# Substitutions in a nanobody against an anti-sigma factor antagonist

The target was an anti-sigma factor antagonist from Streptomycetaceae.

Target sequence: MEQTLAVTLDQRGGLTVLTLVGDIDHDTRPLLDGLLTRLPDPPGRIRVDMRGVPFMDSAGLHFLVELRRRQTTSGADVPTLVGVQEQPAGVLQLSGLDALLGIAA

Starting nanobody, numbered sequentially along the chain: QVQLVESGGGLVQPGGSLRLSCVDSRSSFSDFIYNWYRQAPGKERELVAALIFNEATEYADSVKGRFTISRDNAKNTVYLQMRDLKPEDTAVYYCNLFNIHRLRTGPWGQGTQVTVSS

The predicted pose of the binder on its target:
């Protein structure tokens, strides 16, 4: 069975927490696109919980770039990623995108 | 193996402009991230600009509004247009390609020197 990505959105005052569980790839990208349409307007702080994400490819980078763009064009802080596993961390580092996002433990 | 060649550097006065070029002498794919990095003497190499999948551009805060990254698909060339140059922009500039499908970059080239001094 191909896999699934589970996405949840939880809002707490000025903080939106996006929790992702599963692989981020071309097959699961529509779930992330849908998540982008559900973000608050006006934007607040965003945290992306990636503790459950063992793998991501270009679909993950596209999502994170778009999320950052939405925040910066509105004058909000860039998103903060937490719990980034080894493979996704490597993709961020090799792509240079880790320099453009908030990365926390 | 990816082979990128940087050019366009030179000596320029503060406030001047330069356009750096990065030619991909081999076939390129739209699923690449092209990065410009720079390294000043005694400092670590730092990301300056990124062109992500020929769709999105991102910049370091220190150059935002002054530098523009772009690609000419017909010439297989990625450009870094630099305007309002400052002495702190003095560095060797490198172009590098990240292949997200293979999760690797090519080797670093020799770069192109940009010197900004009055």
């Amino acid at each position: 069975m191909e896999q699934t990505l589970a996405v949840t959105l939880d809002q707490r005052g000025g903080l939106t927490v996006l929790t992702l569980v599963g692989d981020i790839d071309h097959d699961t990208r529509p779930l992330l696109d849908g998540l982008l349409t559900r973000l608050p307007d006006p934007p607040g702080r965003i945290r992306v919980d990636m503790r459950g994400v063992p793998f991501m490819d270009s679909a993950g980078l596209h999502f994170l770039v778009e999320l950052r763009r939405r925040q910066t064009t509105s004058g909000a802080d860039v998103p903060t990623l937490v719990g980034v596993q080894e493979q996704p961390a490597g993709v961020l580092q090799l792509s240079g995108l880790d320099a453009l996002l908030g990365i926390a433990a | 193996q990816v082979q990128l060649v940087e050019s366009g550097g030179g000596l320029v006065q503060p406030g001047g402009s330069l356009r750096l070029s990065c030619v991909d002498s081999r076939s390129s794919f739209s699923d690449f991230i092209y990065n410009w990095y720079r390294q000043a003497p005694g400092k670590e190499r730092e990301l300056v600009a990124a062109l992500i999948f020929n769709e999105a551009t991102e910049y370091a805060d220190s150059v935002k509004g002054r530098f523009t990254i772009s690609r000419d698909n017909a010439k297989n060339t990625v450009y870094l247009q630099m305007r309002d140059l400052k002495p702190e922009d003095t560095a060797v500039y490198y172009c590098n390609l990240f292949n997200i499908h293979r999760l690797r970059t090519g080797p670093w080239g020799q770069g192109t020197q940009v010197t900004v001094s009055s």

All structures and binding effects here were computed rather than measured, and may be mistaken.

## Candidate 1: Phe98→Tyr

The starting nanobody could not be placed reliably on the target, so its CDR3 residue Phe98 had no assignable partners. With tyrosine there, predicted binding was reduced. The placement stayed uncertain, leaving no contacts to explain the cost of the added hydroxyl, and the starting design remained the current lead.

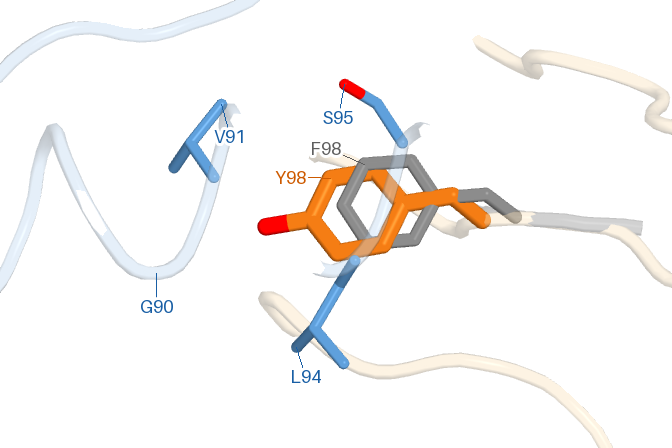
Phe98→Tyr near target Val91, Leu94 and Ser95, with the old side chain gray, the new one orange and target residues blue. Each close-up shows one of several predicted models, with close polar atoms joined by dashes; the text counts only contacts that most of the models share.

## Candidate 2: Ala56→Tyr

Tyrosine replaced Ala56 in CDR2, which likewise had no defined contacts. The predicted effect was strongly positive, and this became the current lead. The nanobody now had a credible pose, with Tyr56 lying against target Val65 and Arg69 and hydrogen-bonding to Glu66. The large ring probably provided an anchor on a helix surface beyond alanine's reach.

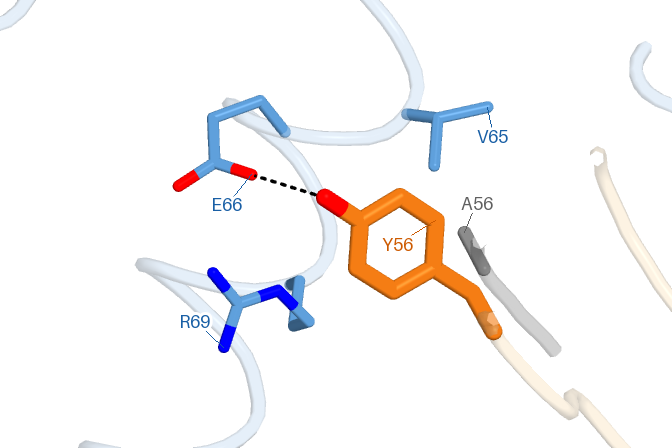
Ala56→Tyr beside target Val65, Glu66 and Arg69.

## Candidate 3: Glu58→Trp + Thr105→Ala

Glu58 in CDR2 had touched target Leu100 and formed a salt bridge with Arg68, while Thr105 in CDR3 rested on target Leu94. The modelled interaction got stronger, and both substitutions were carried forward.

Trp58 covered target Ala99 and Leu100, and Ala105 still met Leu94. Binder Ile100 gained target Leu61 and His62, whereas binder Leu47 left target Leu100 and Tyr56 lost its hydrogen bond. Less polar side chains may have suited this leucine-rich surface, but neither substitution could be credited alone.

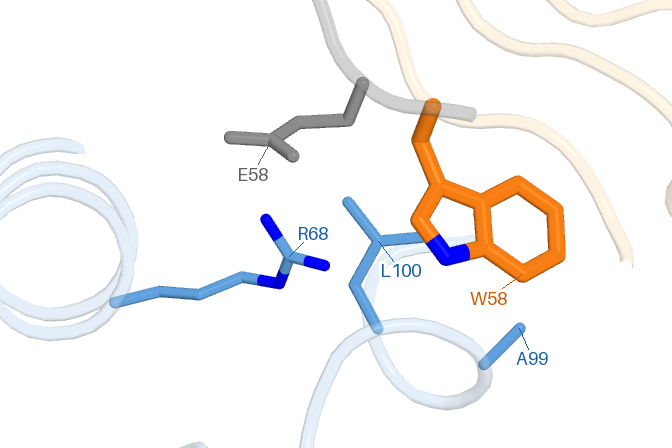
Glu58→Trp with target Arg68, Ala99 and Leu100.

## Candidate 4: Tyr56→Ser + Trp58→Glu

In the current lead, Tyr56 contacted target Val65 and Arg69, and Trp58 contacted target Ala99 and Leu100. Replacing both was predicted to impair binding, so the pair was dropped. Ser56 only grazed Arg69, while Glu58 recovered the salt bridge to target Arg68. That bridge apparently could not make up for the lost aromatic packing.

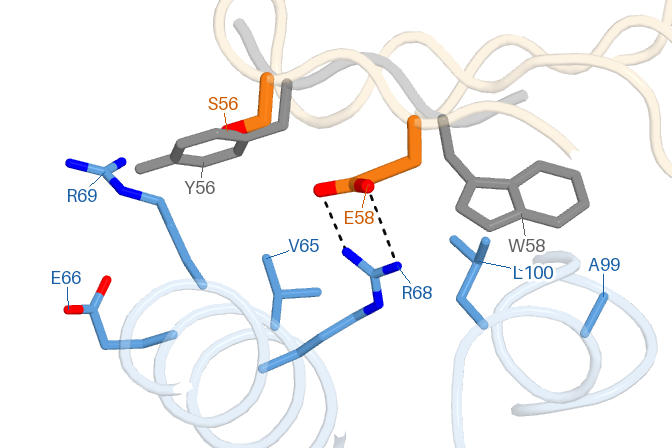
Tyr56→Ser + Trp58→Glu among target Val65, Arg68, Arg69 and Leu100.

## Candidate 5: Ile52→Leu + Leu103→Val

Ile52 in CDR2 had leaned on target Val65, and Leu103 in CDR3 on target Asp57 and Val91. Predicted binding was greatly reduced, and neither substitution was kept. No dependable pose remained. The shorter valine may have fallen short of its partners, although altered branching at position 52 could also have contributed.

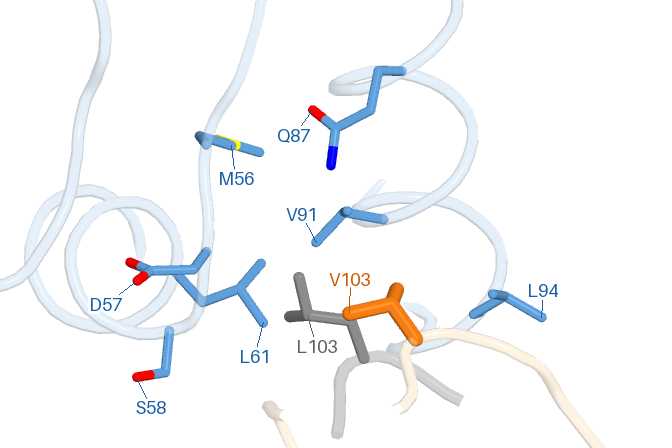
Leu103→Val near target Asp57, Leu61, Val91 and Leu94.

## Candidate 6: Ile33→Pro

Proline took the place of Ile33, a CDR1 residue touching target Leu97. This was predicted to destabilize the complex severely and was discarded. The nanobody lost its defined placement, perhaps because proline restricts the backbone and removes an amide hydrogen as well as changing the hydrophobic contact.

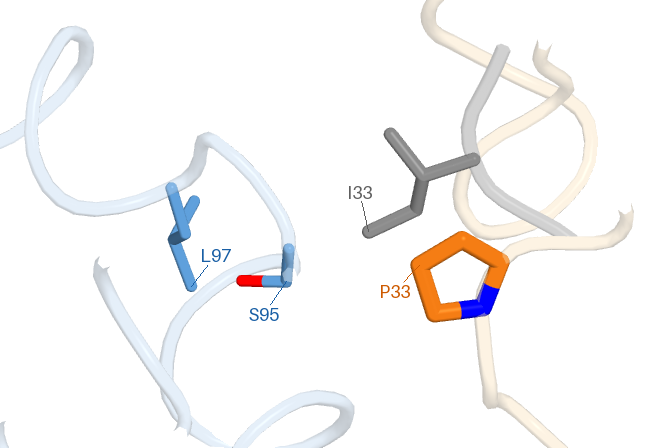
Ile33→Pro beside target Ser95 and Leu97.

## Candidate 7: Tyr56→Phe + Phe98→Tyr

Tyr56, against target Val65 and Arg69, lost a hydroxyl, while Phe98, against target Leu61, Leu94 and Ser95, gained one. The predicted effect was strongly negative, and the current lead stood. New contacts could not be assigned. Burying a hydroxyl among leucines was a plausible cause, consistent with candidate 1, but Phe56 could not be cleared.

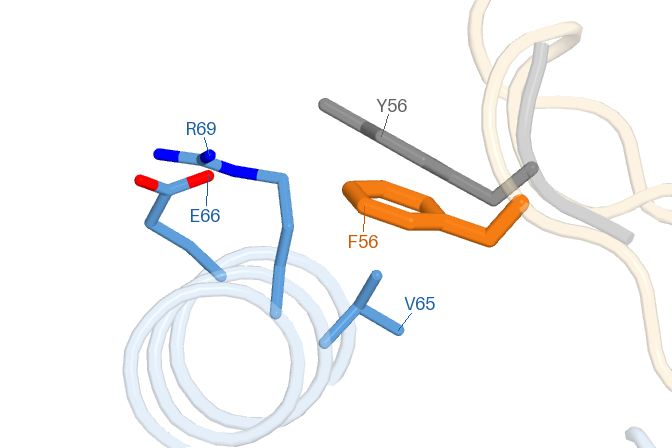
Tyr56→Phe with target Val65, Glu66 and Arg69.

## Candidate 8: Asn54→Glu

Asn54 in CDR2 had no persistent partner on the target. Glutamate left predicted binding essentially unchanged and was not adopted. It found no partner either, which probably explained the tolerance. Elsewhere, Ile52 reached target Leu97 and Tyr56 hydrogen-bonded to target Arg68, while binder Ile100 left target Leu61 and His62.

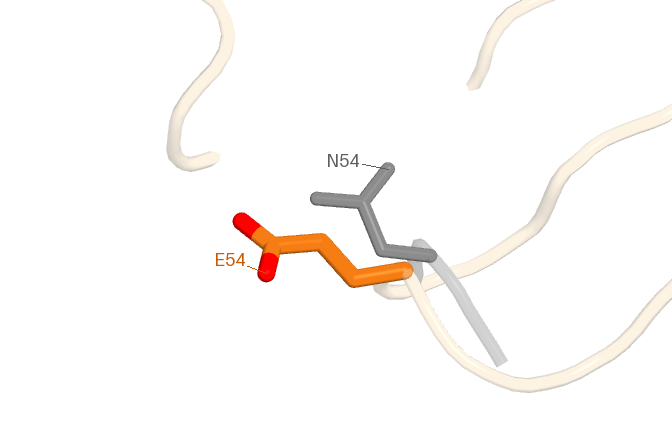
Asn54→Glu, with no target residue close enough to draw.

## Candidate 9: Ile33→Met

Ile33, resting on target Leu97, became methionine. The modelled interaction got weaker, so isoleucine stayed. Met33 touched target Ser95 as well as Leu97, and binder Ile100 lost the same contacts it had shed harmlessly in candidate 8. The contacts thus offered little explanation; a stiffer, β-branched side chain may simply have fitted better.

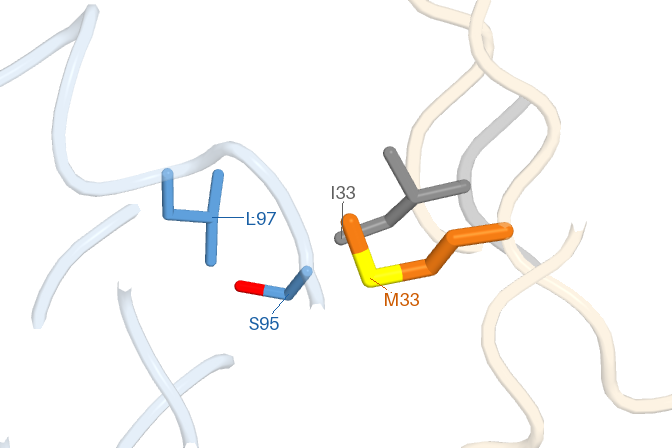
Ile33→Met next to target Ser95 and Leu97.

## Candidate 10: Tyr34→Leu + Ile100→Leu

Tyr34 in CDR1 had made no lasting target contact, whereas Ile100 in CDR3 touched target Ser58, Leu61 and His62. Predicted binding was improved, making this the current lead.

Leu34 also stayed off the target, binder Leu100 kept only Ser58, and Ile52 shifted from target Val65 to Leu97. These contacts did not account for the gain. Either substitution might have helped the loops settle.

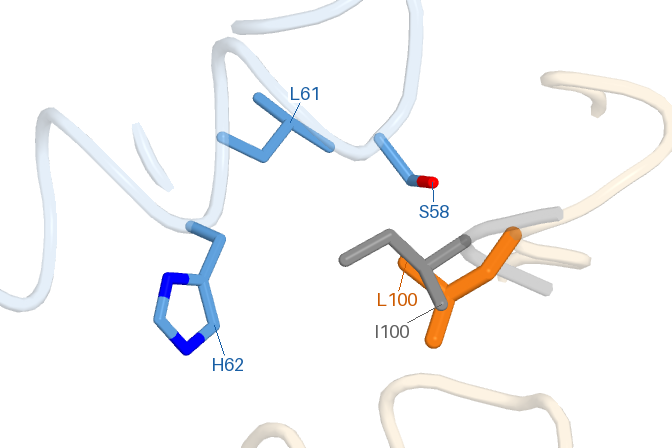
Ile100→Leu with target Ser58, Leu61 and His62.

## Candidate 11: Ile52→Leu

Ile52, now against target Leu97, was changed on its own. The predicted effect was about neutral, and isoleucine was retained. Leu52 met target Leu97 and Leu100 while binder Ile33 lost Leu97, possibly an even trade. This tolerance pointed to Leu103→Val as the likelier problem in candidate 5, though the background differed.

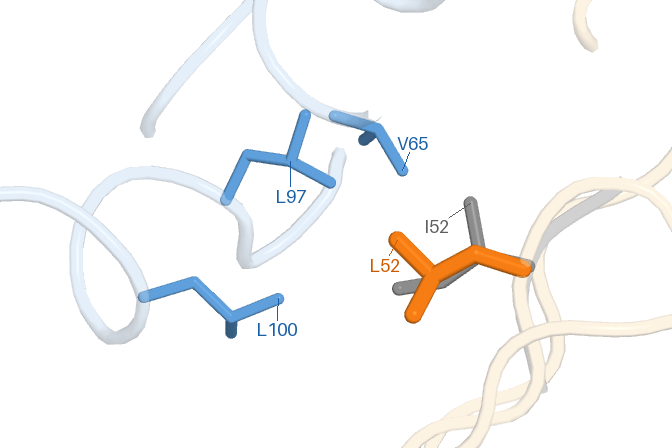
Ile52→Leu among target Val65, Leu97 and Leu100.

## Candidate 12: Asn54→Glu

Asn54, still without a steady partner, became glutamate in the updated lead. The modelled interaction was about as strong as before, and the substitution was set aside. No contacts changed, suggesting that the added charge lay outside the interface.

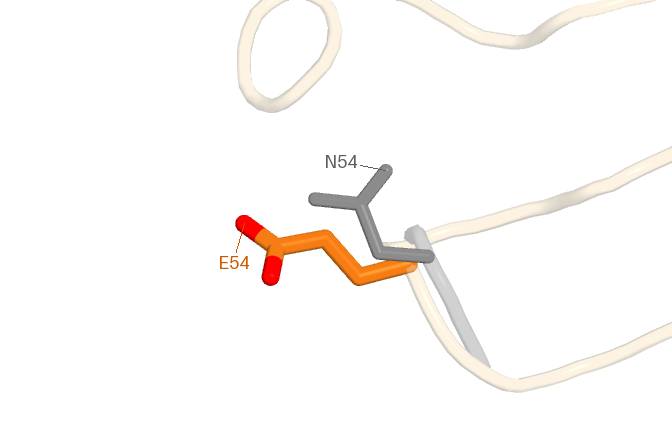
Asn54→Glu, with no target residue within drawing range.

## Candidate 13: Tyr56→Asn + Phe98→Trp

Tyr56 had lain on target Val65 and Arg69, and Phe98 on target Leu94 and Ser95. Together the substitutions were predicted to impair binding greatly, and both were rejected. The pose became uncertain. Asparagine may have offered too little surface, tryptophan may have crowded its site, or both.

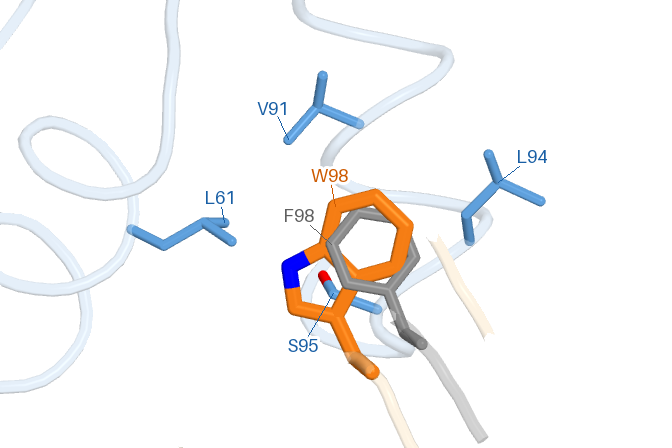
Phe98→Trp near target Leu61, Val91, Leu94 and Ser95.

## Candidate 14: Asn54→Glu + Glu55→Asp

Neither of these CDR2 neighbours had engaged the target consistently. With both replaced, predicted binding was practically unchanged, and the current lead was kept. Glu54 and Asp55 also remained unengaged, probably facing solvent.

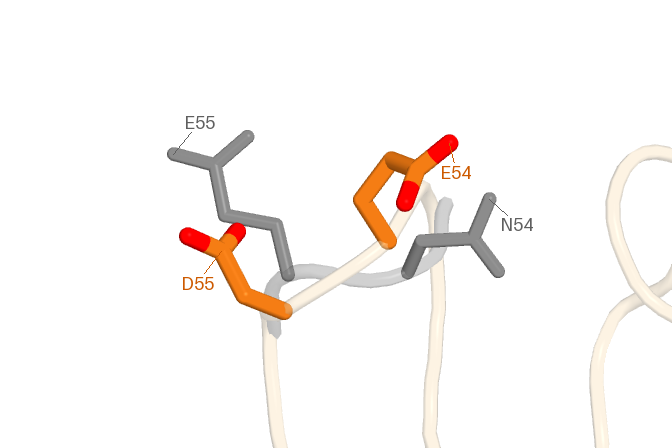
Asn54→Glu + Glu55→Asp, with no target residue near enough to show.

## Candidate 15: Asn54→Glu + Trp58→Glu

Asn54 had no regular contact, and Trp58 sat on target Leu100. The pair was predicted neither to stabilize nor to destabilize the complex appreciably, and was not carried forward.

Glu54 stayed free, while Glu58 touched target Leu100 and formed a salt bridge with Arg68. Binder Leu47 exchanged target Gly96 for Leu100, and Ile52 regained target Val65. The bridge and repacking seemed to compensate for the missing ring. In hindsight, Thr105→Ala and Tyr56→Ser may have mattered more than position 58 in candidates 3 and 4, though neither was tested alone.

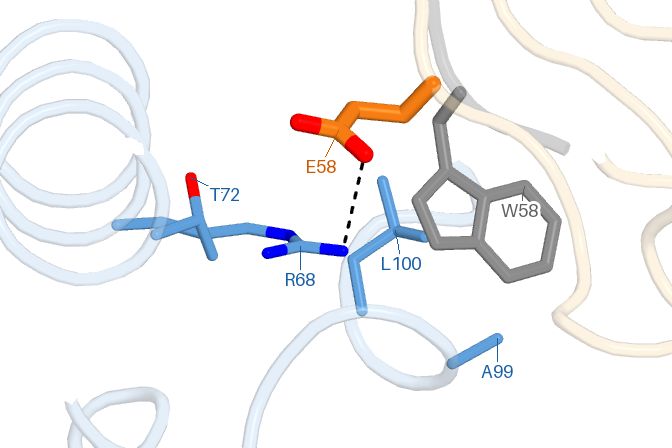
Trp58→Glu with target Arg68, Thr72, Ala99 and Leu100.

## Candidate 16: Asn35→Asp + Phe53→Met

Asn35 in CDR1 had hydrogen-bonded to the backbone of target Ser95, and Phe53 in CDR2 had covered target Leu61, His62 and Val65. The modelled interaction got much weaker, and the pair was discarded. No trustworthy pose emerged. Aspartate lacks asparagine's hydrogen-bond donor and methionine lacks a flat ring, so either could have been responsible.

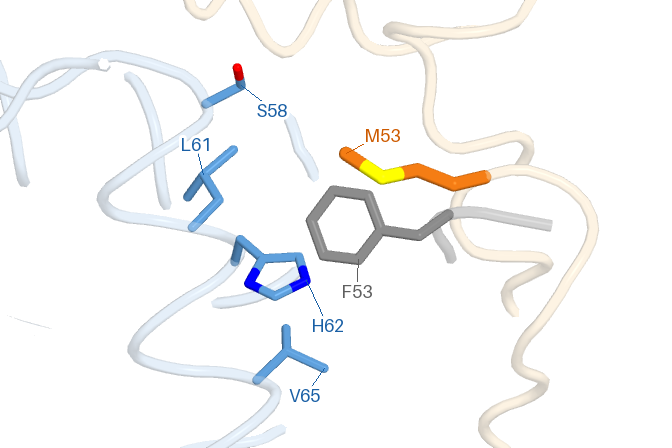
Phe53→Met, laid onto the earlier design's pose, with target Ser58, Leu61, His62 and Val65.

## Final design

Candidate 10 was the best overall, carrying Tyr34→Leu + Ala56→Tyr + Glu58→Trp + Ile100→Leu + Thr105→Ala. Its predicted binding was greatly improved over the start, and its interface was modelled with moderate confidence.

Final sequence: QVQLVESGGGLVQPGGSLRLSCVDSRSSFSDFILNWYRQAPGKERELVAALIFNEYTWYADSVKGRFTISRDNAKNTVYLQMRDLKPEDTAVYYCNLFNLHRLRAGPWGQGTQVTVSS

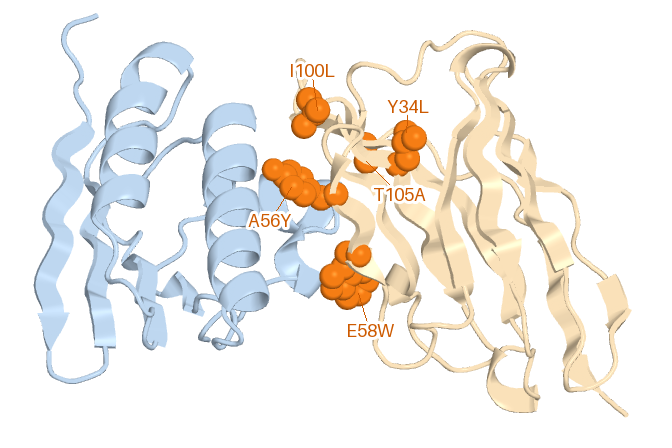
The final complex, with the target pale blue, the binder pale orange and side chains that differ from the start as orange spheres.

## What the target wants from a binder

The predictions favored mostly hydrophobic coverage of the target's helices. The clearest preference was for tyrosine at binder position 56, against target Val65 and Arg69. Single substitutions also supported Ile33 on target Leu97 and Phe98 on target Leu94 and Ser95.

Paired substitutions suggested, less firmly, an aromatic ring at binder position 53, a neutral hydrogen-bond donor at 35, leucine's reach at 103 and a small side chain at 105. Leucines at 34 and 100 were favored together. Position 52 accepted isoleucine or leucine, 58 accepted tryptophan or glutamate, and 54 and 55 tolerated the acidic replacements tried.

The predictions disfavored proline or methionine at 33 and tyrosine at 98. They also went against every pair that replaced Tyr56, enlarged Phe98, shortened Leu103, or changed Asn35 and Phe53 together.